Q: The target is the uncharacterized protein YjbR from Escherichia coli: MTISELLQYCMAKPGAEQSVHNDWKATQIKVEDVLFAMVKEVENRPAVSLKTSPELAELLRQQHSDVRPSRHLNKAHWSTVYLDGSLPDSQIYYLVDASYQQAVNLLPEEKRKLLVQL

The starting antibody Fv, numbered sequentially along each chain, is: VH: QVQLVQSGAEVKKPGASVKVSCKASGYTQTDDYFHWVRQAPGQGLEWMGRIRPIFGSTKYAPRLQDRVTMTRDTSTSTVYMELSSLRSEDTAVYYCARERYKEPPSEYWGQGTTVTVSS VL: DVVMTQSPLSLPVTLGQPASISCKSSQSVSILSVSNLLNWFQQRPGQSPRRLIYEASKRSSGVPDRFSGSGSGTDFTLKISRVEAEDVGVYYCMQTLQYPYTFGQGTRLEIK

Predicted complex (target, then binder):
């Protein structure tokens, strides 16, 4: 999966907005200021950091060497996935969806209801 | 098609406030961004900020954040920009522009509103 | 803030001749070597601005193919292959990488 394909998928989520984190040289994707994806290159490889449950994060790391704890975010909940690694695109999209839903769950109920209209 | 109609010209004294409206025909509660851009006479364009009407959330240019407020009224499909503590250097044409954030930019501009700040 | 610097600021051109406008940013406006968040706008006399180019090189709908954009990172160019009378106006580059969005100073294109 390319960075462009990943960014397009993330940006298709209702209410998604991208910005750049200058200190980390990373693209952040948020819903109403809640982060759900962080995209950057790590050693010239395209990668995405996504929020996962600690249990899922451990399982994925055991199965794939291309899944690592995040360097910049809470390691218990954030995992970094290489886009050119062993995970199929469908699994990466699933992880994006799960991360997005966790971010939406942090929004006030009023904002969550407005997202359904999109 | 979306059309943006702005309120009429205003003449203000230093220290006053101005509130400019931008009514969007065809606005349908989509996730759009409304930007405000101003242009002083004979000068370039300055981005002032944007409002996301579905949430009412805003981002402002840091130079203006203490004086600018952007609001919306979803029942009338109207966005507003209010600039307080006016100075002569705030004399400008104020534009609103609608942007669909997720797609190739499809944008519509209002006709502009002239605000003159003079003693 | 990202500073956008245009040159020239004034550009007299003979009808039918090419024109070229440079825009330089104080930092890269590229996202991960995939997109350049650089836009070109045209403002004809007495009119609202109009986007000509987005993502450095993509023409907006209805923009004639005599307009083209190129560049990456910090250095960008708008070209008009053959200037027409209707092209008179001021041209602005603008970055949308991060807030605040920022414009170049503008380039006034005139017919000699």
């Amino acid at each position: 999966m390319t960075i462009s394909e990943l960014l397009q998928y993330c940006m298709a989520k209702p209410g998604a907005e991208q910005s750049v984190h200058n200190d980390w040289k990373a693209t952040q994707i948020k819903v109403e200021d809640v982060l759900f994806a962080m995209v950057k290159e790590v050693e010239n490889r395209p990668a995405v950091s996504l929020k996962t449950s600690p249990e899922l994060a451990e399982l994925l790391r055991q199965q794939h060497s291309d899944v690592r704890p995040s360097r910049h975010l809470n390691k218990a909940h954030w995992s970094t996935v290489y886009l050119d690694g062993s995970l199929p695109d469908s699994q990466i999209y699933y992880l994006v969806d799960a991360s997005y839903q966790q971010a939406v769950n942090l929004l006030p109920e009023e904002k969550r209801k407005l997202l359904v209209q999109l | 098609q979306v059309q943006l109609v702005q309120s009429g010209a205003e003449v203000k004294k230093p220290g006053a406030s101005v509130k400019v409206s931008c009514k969007a025909s065809g606005y349908t509660q989509t996730d759009d961004y409304f930007h405000w851009v101003r242009q002083a006479p004979g000068q370039g364009l300055e981005w002032m900020g944007r409002i996301r009407p579905i949430f009412g959330s805003t981002k402002y240019a840091p130079r203006l954040q203490d004086r600018v407020t952007m609001t919306r009224d979803t029942s009338t499909s109207t966005v507003y920009m209010e600039l307080s503590s006016l100075r002569s250097e705030d004399t400008a044409v104020y534009y609103c522009a609608r942007e669909r954030y997720k797609e190739p930019p499809s944008e519509y501009w209002g006709q502009g509103t002239t605000v003159t700040v003079s003693s | 803030d990202v500073v956008m610097t245009q040159s020239p600021l004034s550009l007299p051109v003979t009808l039918g001749q090419p024109a070229s406008i440079s825009c330089k940013s104080s930092q890269s406006v590229s996202i991960l070597s995939v997109s350049n968040l650089l836009n070109w706008f045209q403002q004809r006399p007495g009119q609202s601005p109009r986007r000509l180019i987005y993502e450095a090189s993509k023409r907006s709908s209805g923009v004639p193919d005599r307009f083209s954009g190129s560049g990456s990172g910090t250095d960008f160019t708008l070209k008009i292959s053959r200037v027409e009378a209707e092209d008179v106006g001021v041209y602005y580059c603008m970055q949308t990488l991060q807030y605040p969005y920022t414009f170049g100073q503008g380039t006034r294109l005139e017919i000699k």

A: All structures and binding changes here are computed from predicted interfaces, not measured.

Q: Does VL p.Ile31Asp/p.Leu97Met gain or lose predicted affinity compared with the starting design?

A: It loses predicted affinity, so the starting design remains the current lead. VL Ile31 in CDR-L1 rests against target Thr27, and VL Leu97 in CDR-L3 against target Val20. The variant cannot be placed reliably on the target. A charge may suit that packing poorly, but neither change is tested alone.

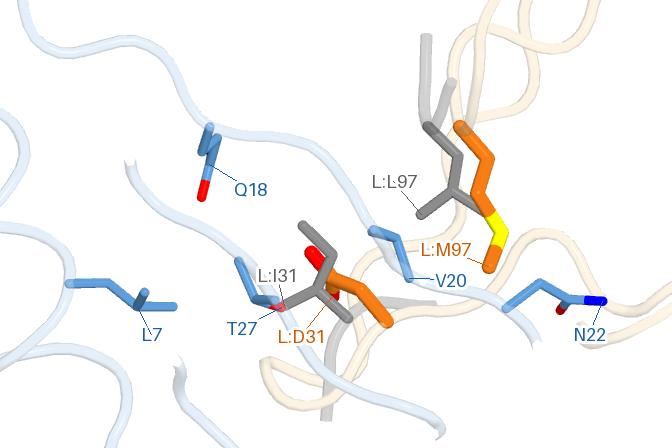
VL p.Ile31Asp/p.Leu97Met near target Val20 and Thr27, with old side chains gray, new ones orange and target residues blue. Throughout, dashed lines are the polar contacts of just the one model drawn; the discussion ignores those that don't recur across predictions.

Q: Would VH p.Tyr101Lys disrupt binding?

A: No, it is predicted to enhance binding greatly, and this design becomes the current lead. The CDR-H3 tyrosine lies against target Met11 and Glu17, whereas the lysine has no lasting partner, so the contacts don't explain the gain. A flexible, positive side chain may suit the surroundings of acidic Glu17 better than a bulky ring.

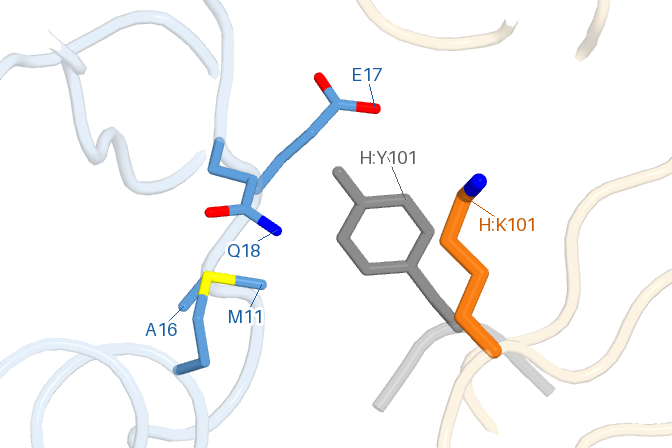
VH p.Tyr101Lys near target Met11, Ala16, Glu17 and Gln18.

Q: Is VL p.Tyr99Phe a stronger binder than the current lead, or a weaker one?

A: A weaker one in the predictions, so tyrosine stays. This CDR-L3 residue presses against target Glu17 and hydrogen-bonds to it. Phenylalanine, lacking the hydroxyl, only grazes it. VH Arg52 picks up a salt bridge to that glutamate, apparently without making up the loss.

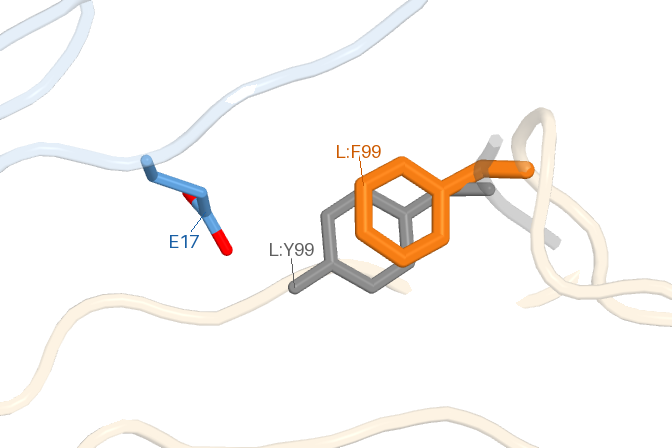
VL p.Tyr99Phe beside target Glu17.

Q: Does VH p.Ile54Val gain or lose affinity?

A: Neither; predicted affinity is conserved, and the current lead stands. In CDR-H2, isoleucine touches target Leu114 and Leu118, while the shorter valine reaches only Leu118. That suggests this position's contact with Leu114 is dispensable.

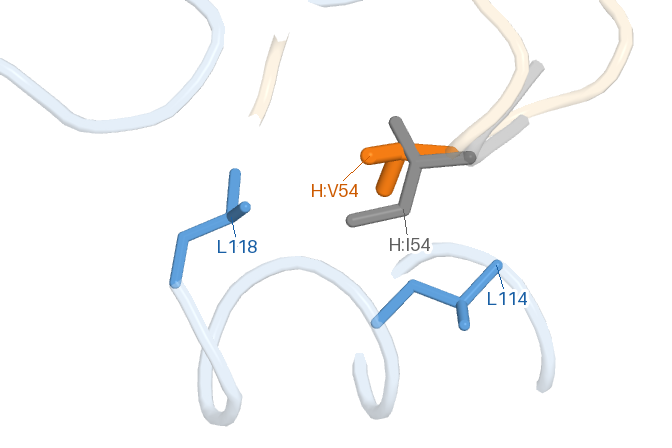
VH p.Ile54Val beside target Leu114 and Leu118.

Q: Would VH p.Thr30Ile/p.Glu99Arg disrupt binding?

A: No, modelled binding looks undisturbed, though the pair is not kept. Neither original residue holds onto the target. The new CDR-H1 isoleucine just brushes target Leu118, and the CDR-H3 arginine finds no stable partner. VH Lys101 gains hydrogen bonds to the backbone of target Met11, Lys13 and Ala16, with no net benefit.

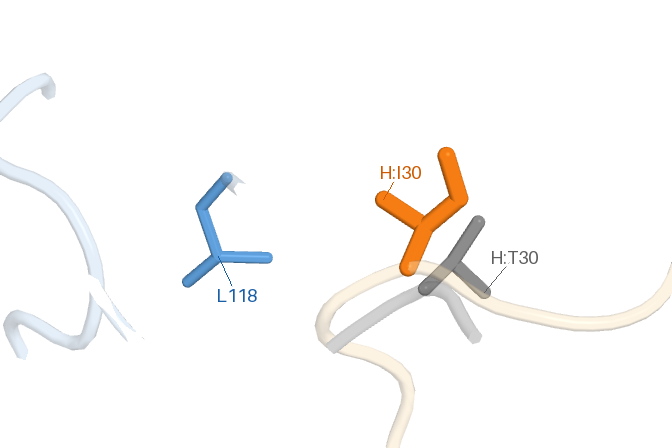
VH p.Thr30Ile beside target Leu118.

Q: Which better describes VH p.Arg100Val, a stronger binder or a weaker one?

A: Neither; it is predicted to bind equivalently, and arginine stays. Neither side chain at this CDR-H3 position engages the target consistently, which may be why the charge can go. Elsewhere, VH Lys101 hydrogen-bonds to the backbone of target Ala16, while some packing on target Leu114 and Ser4 disappears.

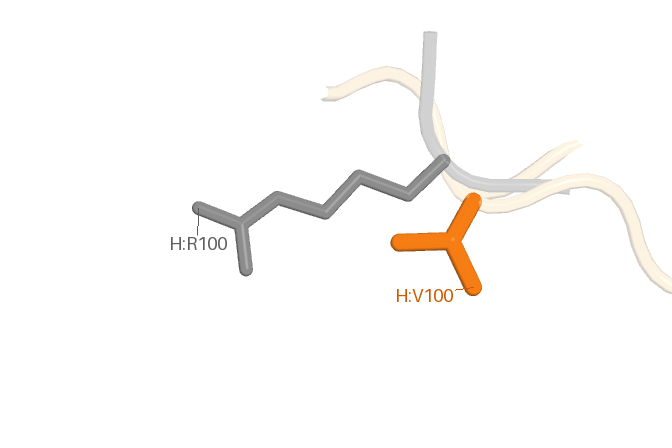
VH p.Arg100Val, with no target residue close enough to draw.

Q: Does VH p.Asp31Asn gain or lose affinity?

A: It loses computed affinity and is dropped. Both residues sit against target Leu118 from CDR-H1, so the local contact doesn't explain it. Removing the charge may shift the wider fit, since VH Ile54 leaves target Leu114, and VL Ile31 and Val34 leave target Gln18 and Ser4, respectively.

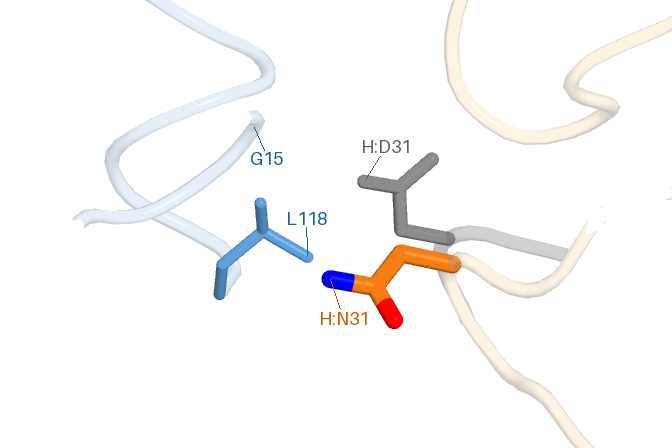
VH p.Asp31Asn near target Gly15 and Leu118.

Q: Would VL p.Ile31Val/p.Leu97Ile disrupt binding?

A: No, it slightly enhances predicted binding, and both changes enter the current lead. VL Ile31 fits against target Gln18 and Thr27, whereas the smaller valine only skims those and Leu7. VL Ile97 keeps leucine's contact with target Val20. The reshaped nonpolar side chains may fit these target strands a little better, but neither can take the credit alone.

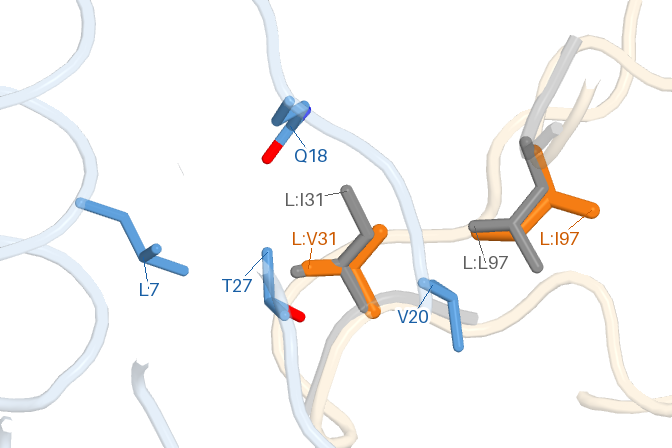
VL p.Ile31Val/p.Leu97Ile near target Leu7, Gln18, Val20 and Thr27.

Q: Is VH p.Thr30Ile/p.Lys102Tyr a stronger binder or a weaker one?

A: A far weaker one by prediction, and it is discarded. In the current lead, VH Thr30 grazes target Leu118, and VH Lys102 in CDR-H3 has no settled contact. The variant yields no dependable bound arrangement, so contacts cannot explain the drop or divide it between the changes.

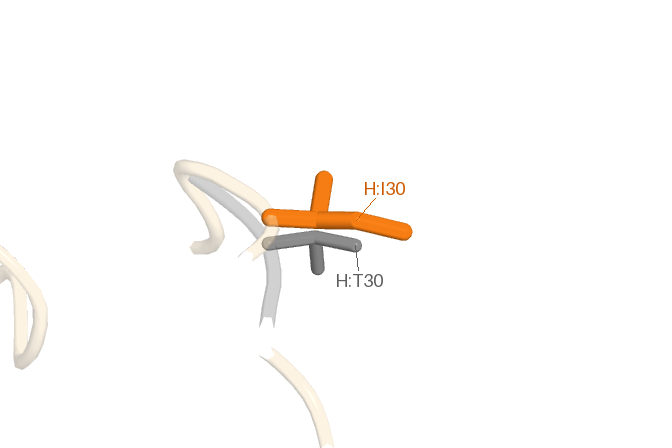
VH p.Thr30Ile, with no target residue near enough to show.

Q: Does VH p.Phe55Asn gain or lose affinity?

A: It loses a great deal of predicted affinity, so phenylalanine stays. Its ring in CDR-H2 nestles against target Gly15, Glu32, Leu114 and Leu115. With asparagine, the antibody's placement becomes uncertain. A small polar amide probably cannot replace the ring's broad hydrophobic contact with those helical leucines.

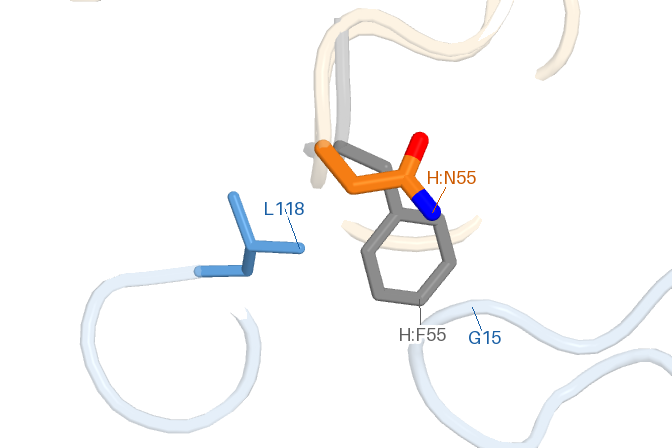
VH p.Phe55Asn near target Gly15 and Leu118, with the old binder laid onto the new pose.

Q: Would VL p.Val34Ile disrupt binding?

A: No, computed binding looks undisturbed, and valine is retained. In CDR-L1, valine meets target Ile3 and Ser4, while the larger isoleucine meets only Ser4. Shifts elsewhere may cancel out: VL Ile97 gains a backbone hydrogen bond with target Val20, and VL Gln98 loses its hydrogen bond to target Asn22.

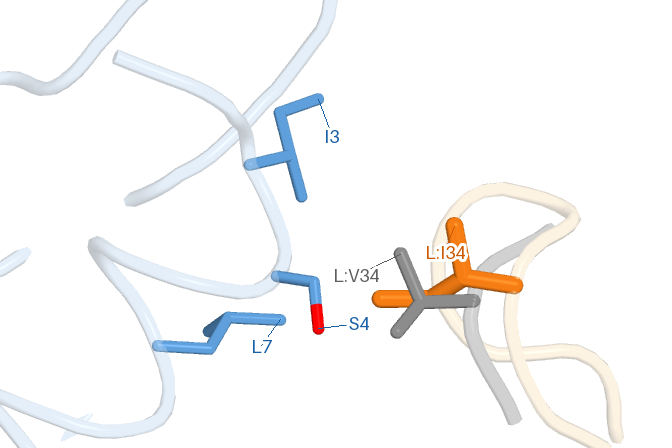
VL p.Val34Ile near target Ile3, Ser4 and Leu7.

Q: Which describes VH p.Thr30Ile/p.Asp32Glu, stronger or weaker?

A: Neither; it is expected to bind equivalently, and the current lead stands. VH position 30 gives up its faint touch on target Leu118, and neither acid at VH position 32 has a regular target partner. These CDR-H1 side chains seem peripheral to the interface.

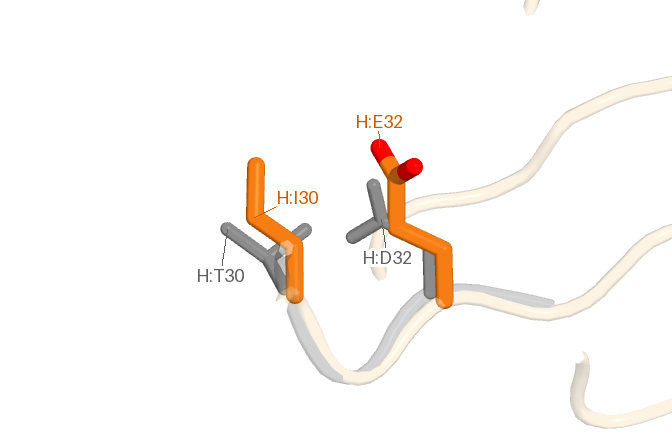
VH p.Thr30Ile/p.Asp32Glu, with no target residue within drawing range.

Q: Does VH p.Lys102Val/VL p.Gln98Leu gain or lose affinity?

A: It loses modelled affinity and is set aside. VH position 102 makes no sustained contact either way. VL Gln98 hydrogen-bonds to target Asn22, whereas leucine can only lean against Asn22 and Val20. VH Asp31 and Ile54 also lose their packing near the target's C-terminus. The missing hydrogen bond may contribute, but the changes are not tested separately.

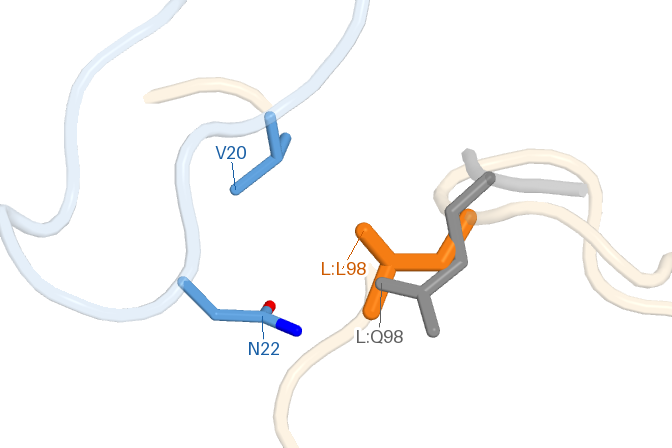
VL p.Gln98Leu beside target Val20 and Asn22.

Q: Would VL p.Leu32Met disrupt binding?

A: No, it enhances predicted binding and joins the current lead. The CDR-L1 leucine contacts target Ile3 and Val39, and methionine adds Lys40. Leucine also reaches Lys40 in the starting design, so that contact alone is an unlikely explanation. The longer, unbranched chain may simply mould better to this largely nonpolar patch.

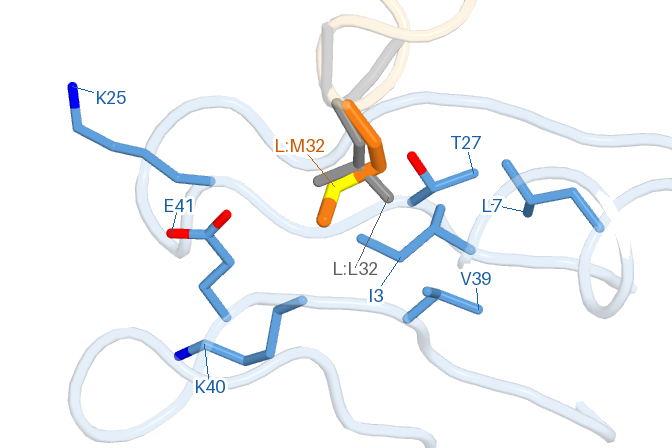
VL p.Leu32Met among target residues including Ile3, Val39 and Lys40.

Q: Is VL p.Val31Ile a stronger binder than the current lead, or a weaker one?

A: Neither; predicted binding is equivalent, so valine stays. Restoring isoleucine trades light touches on target Leu7, Gln18, Val20 and Thr27 for firmer contact with Gln18 and Thr27. Either branched nonpolar residue seems to serve here.

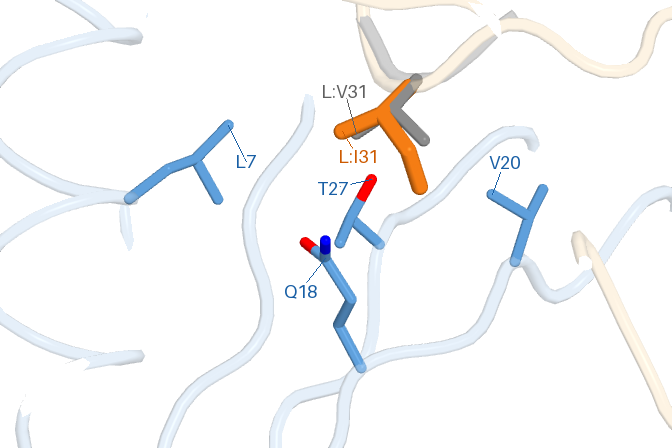
VL p.Val31Ile near target Leu7, Gln18, Val20 and Thr27.

Q: With VL Met32 now in place, does VL p.Val34Ile gain or lose affinity?

A: Neither; computed affinity is conserved, and the change is not kept. Isoleucine again retains valine's contact with target Ser4 and gives up Ile3. Extra bulk appears to offer nothing against this helix.

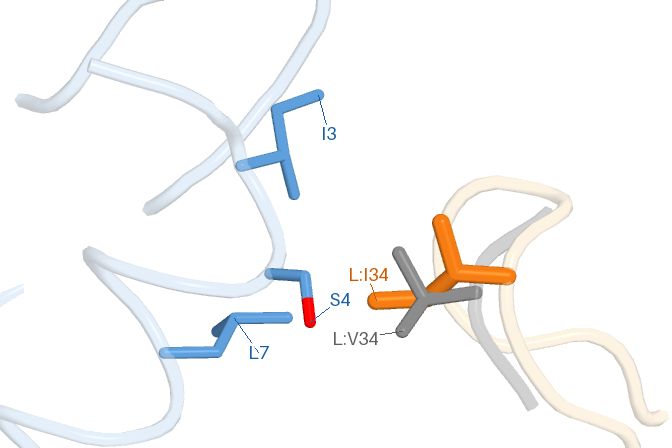
VL p.Val34Ile beside target Ile3, Ser4 and Leu7.

Q: Would VH p.Arg52His disrupt binding?

A: Yes, predicted binding weakens, so arginine stays. From CDR-H2 it forms a salt bridge with target Glu32 and a hydrogen bond to the backbone of target Gly15. Histidine, shorter and mostly neutral, only brushes target Gly15 and Leu118, and VH Tyr33 loses its hydrogen bond to target Glu17. VH Asp31 picks up a bond to Gly15, but arginine's reach and charge seem hard to replace.

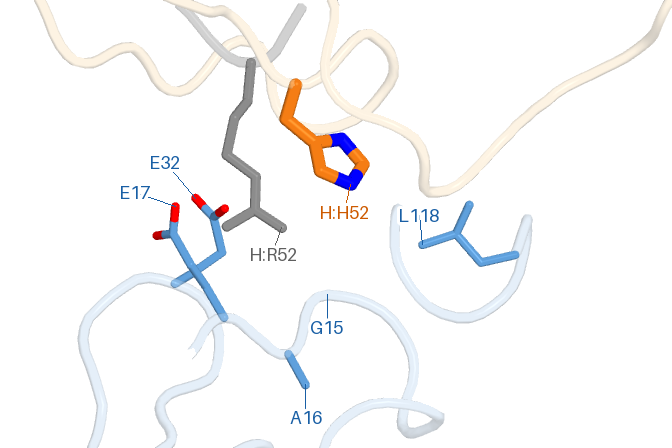
VH p.Arg52His near target Gly15, Glu17, Glu32 and Leu118.

Q: Is VL p.Met32Leu/p.Tyr99Phe a stronger binder or a weaker one?

A: A much weaker one in the predictions, so the current lead stands. Leucine keeps methionine's contacts with target Ile3, Val39 and Lys40. Phenylalanine scarcely reaches target Glu17, which loses its hydrogen bonds from both VL Tyr99 and VH Tyr33. Each incoming residue is the poorer option in an earlier single comparison, so both probably contribute.

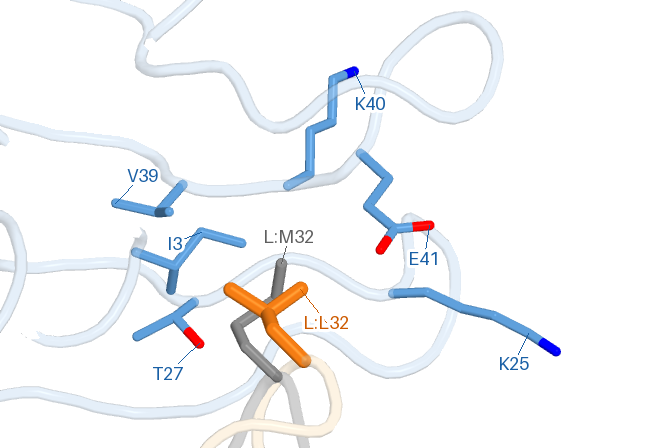
VL p.Met32Leu among target residues including Ile3, Val39 and Lys40.

Q: Which design is best overall?

A: The one carrying VH p.Tyr101Lys and VL p.Ile31Val/p.Leu32Met/p.Leu97Ile: VH: QVQLVQSGAEVKKPGASVKVSCKASGYTQTDDYFHWVRQAPGQGLEWMGRIRPIFGSTKYAPRLQDRVTMTRDTSTSTVYMELSSLRSEDTAVYYCARERKKEPPSEYWGQGTTVTVSS VL: DVVMTQSPLSLPVTLGQPASISCKSSQSVSVMSVSNLLNWFQQRPGQSPRRLIYEASKRSSGVPDRFSGSGSGTDFTLKISRVEAEDVGVYYCMQTIQYPYTFGQGTRLEIK

It is predicted to bind far better than the start, with moderate confidence in its modelled interface.

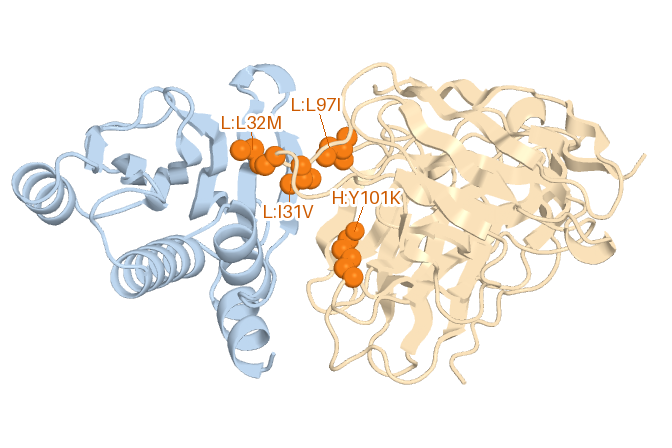
The whole final complex, with the target pale blue, the binder pale orange and side chains that differ from the start as orange spheres.

Q: What does this target want from a binder?

A: The predictions favor positive charges and hydrogen-bond donors facing its acidic residues. VH Arg50, VH Tyr33 and VL Tyr99 meet target Glu17, VH Arg52 and Ser57 meet target Glu32, and VH Lys59 meets target Asp33, though only VH Arg52 and VL Tyr99 are tested by changes.

They also favor nonpolar packing: the VH Phe55 ring on target Leu114 and Leu115, flexible VL Met32 on target Ile3, Val39 and Lys40, and branched side chains at VL positions 31, 34 and 97. The largest predicted gain comes from lysine replacing tyrosine at VH position 101, despite its lack of a consistent partner.

The predictions argue against removing the VL Tyr99 hydroxyl, swapping VH Arg52 for histidine, or putting asparagine in place of VH Phe55 or Asp31. Aspartate at VL position 31, leucine at VL position 98 and tyrosine at VH position 102 call for caution, although each is seen only alongside another change.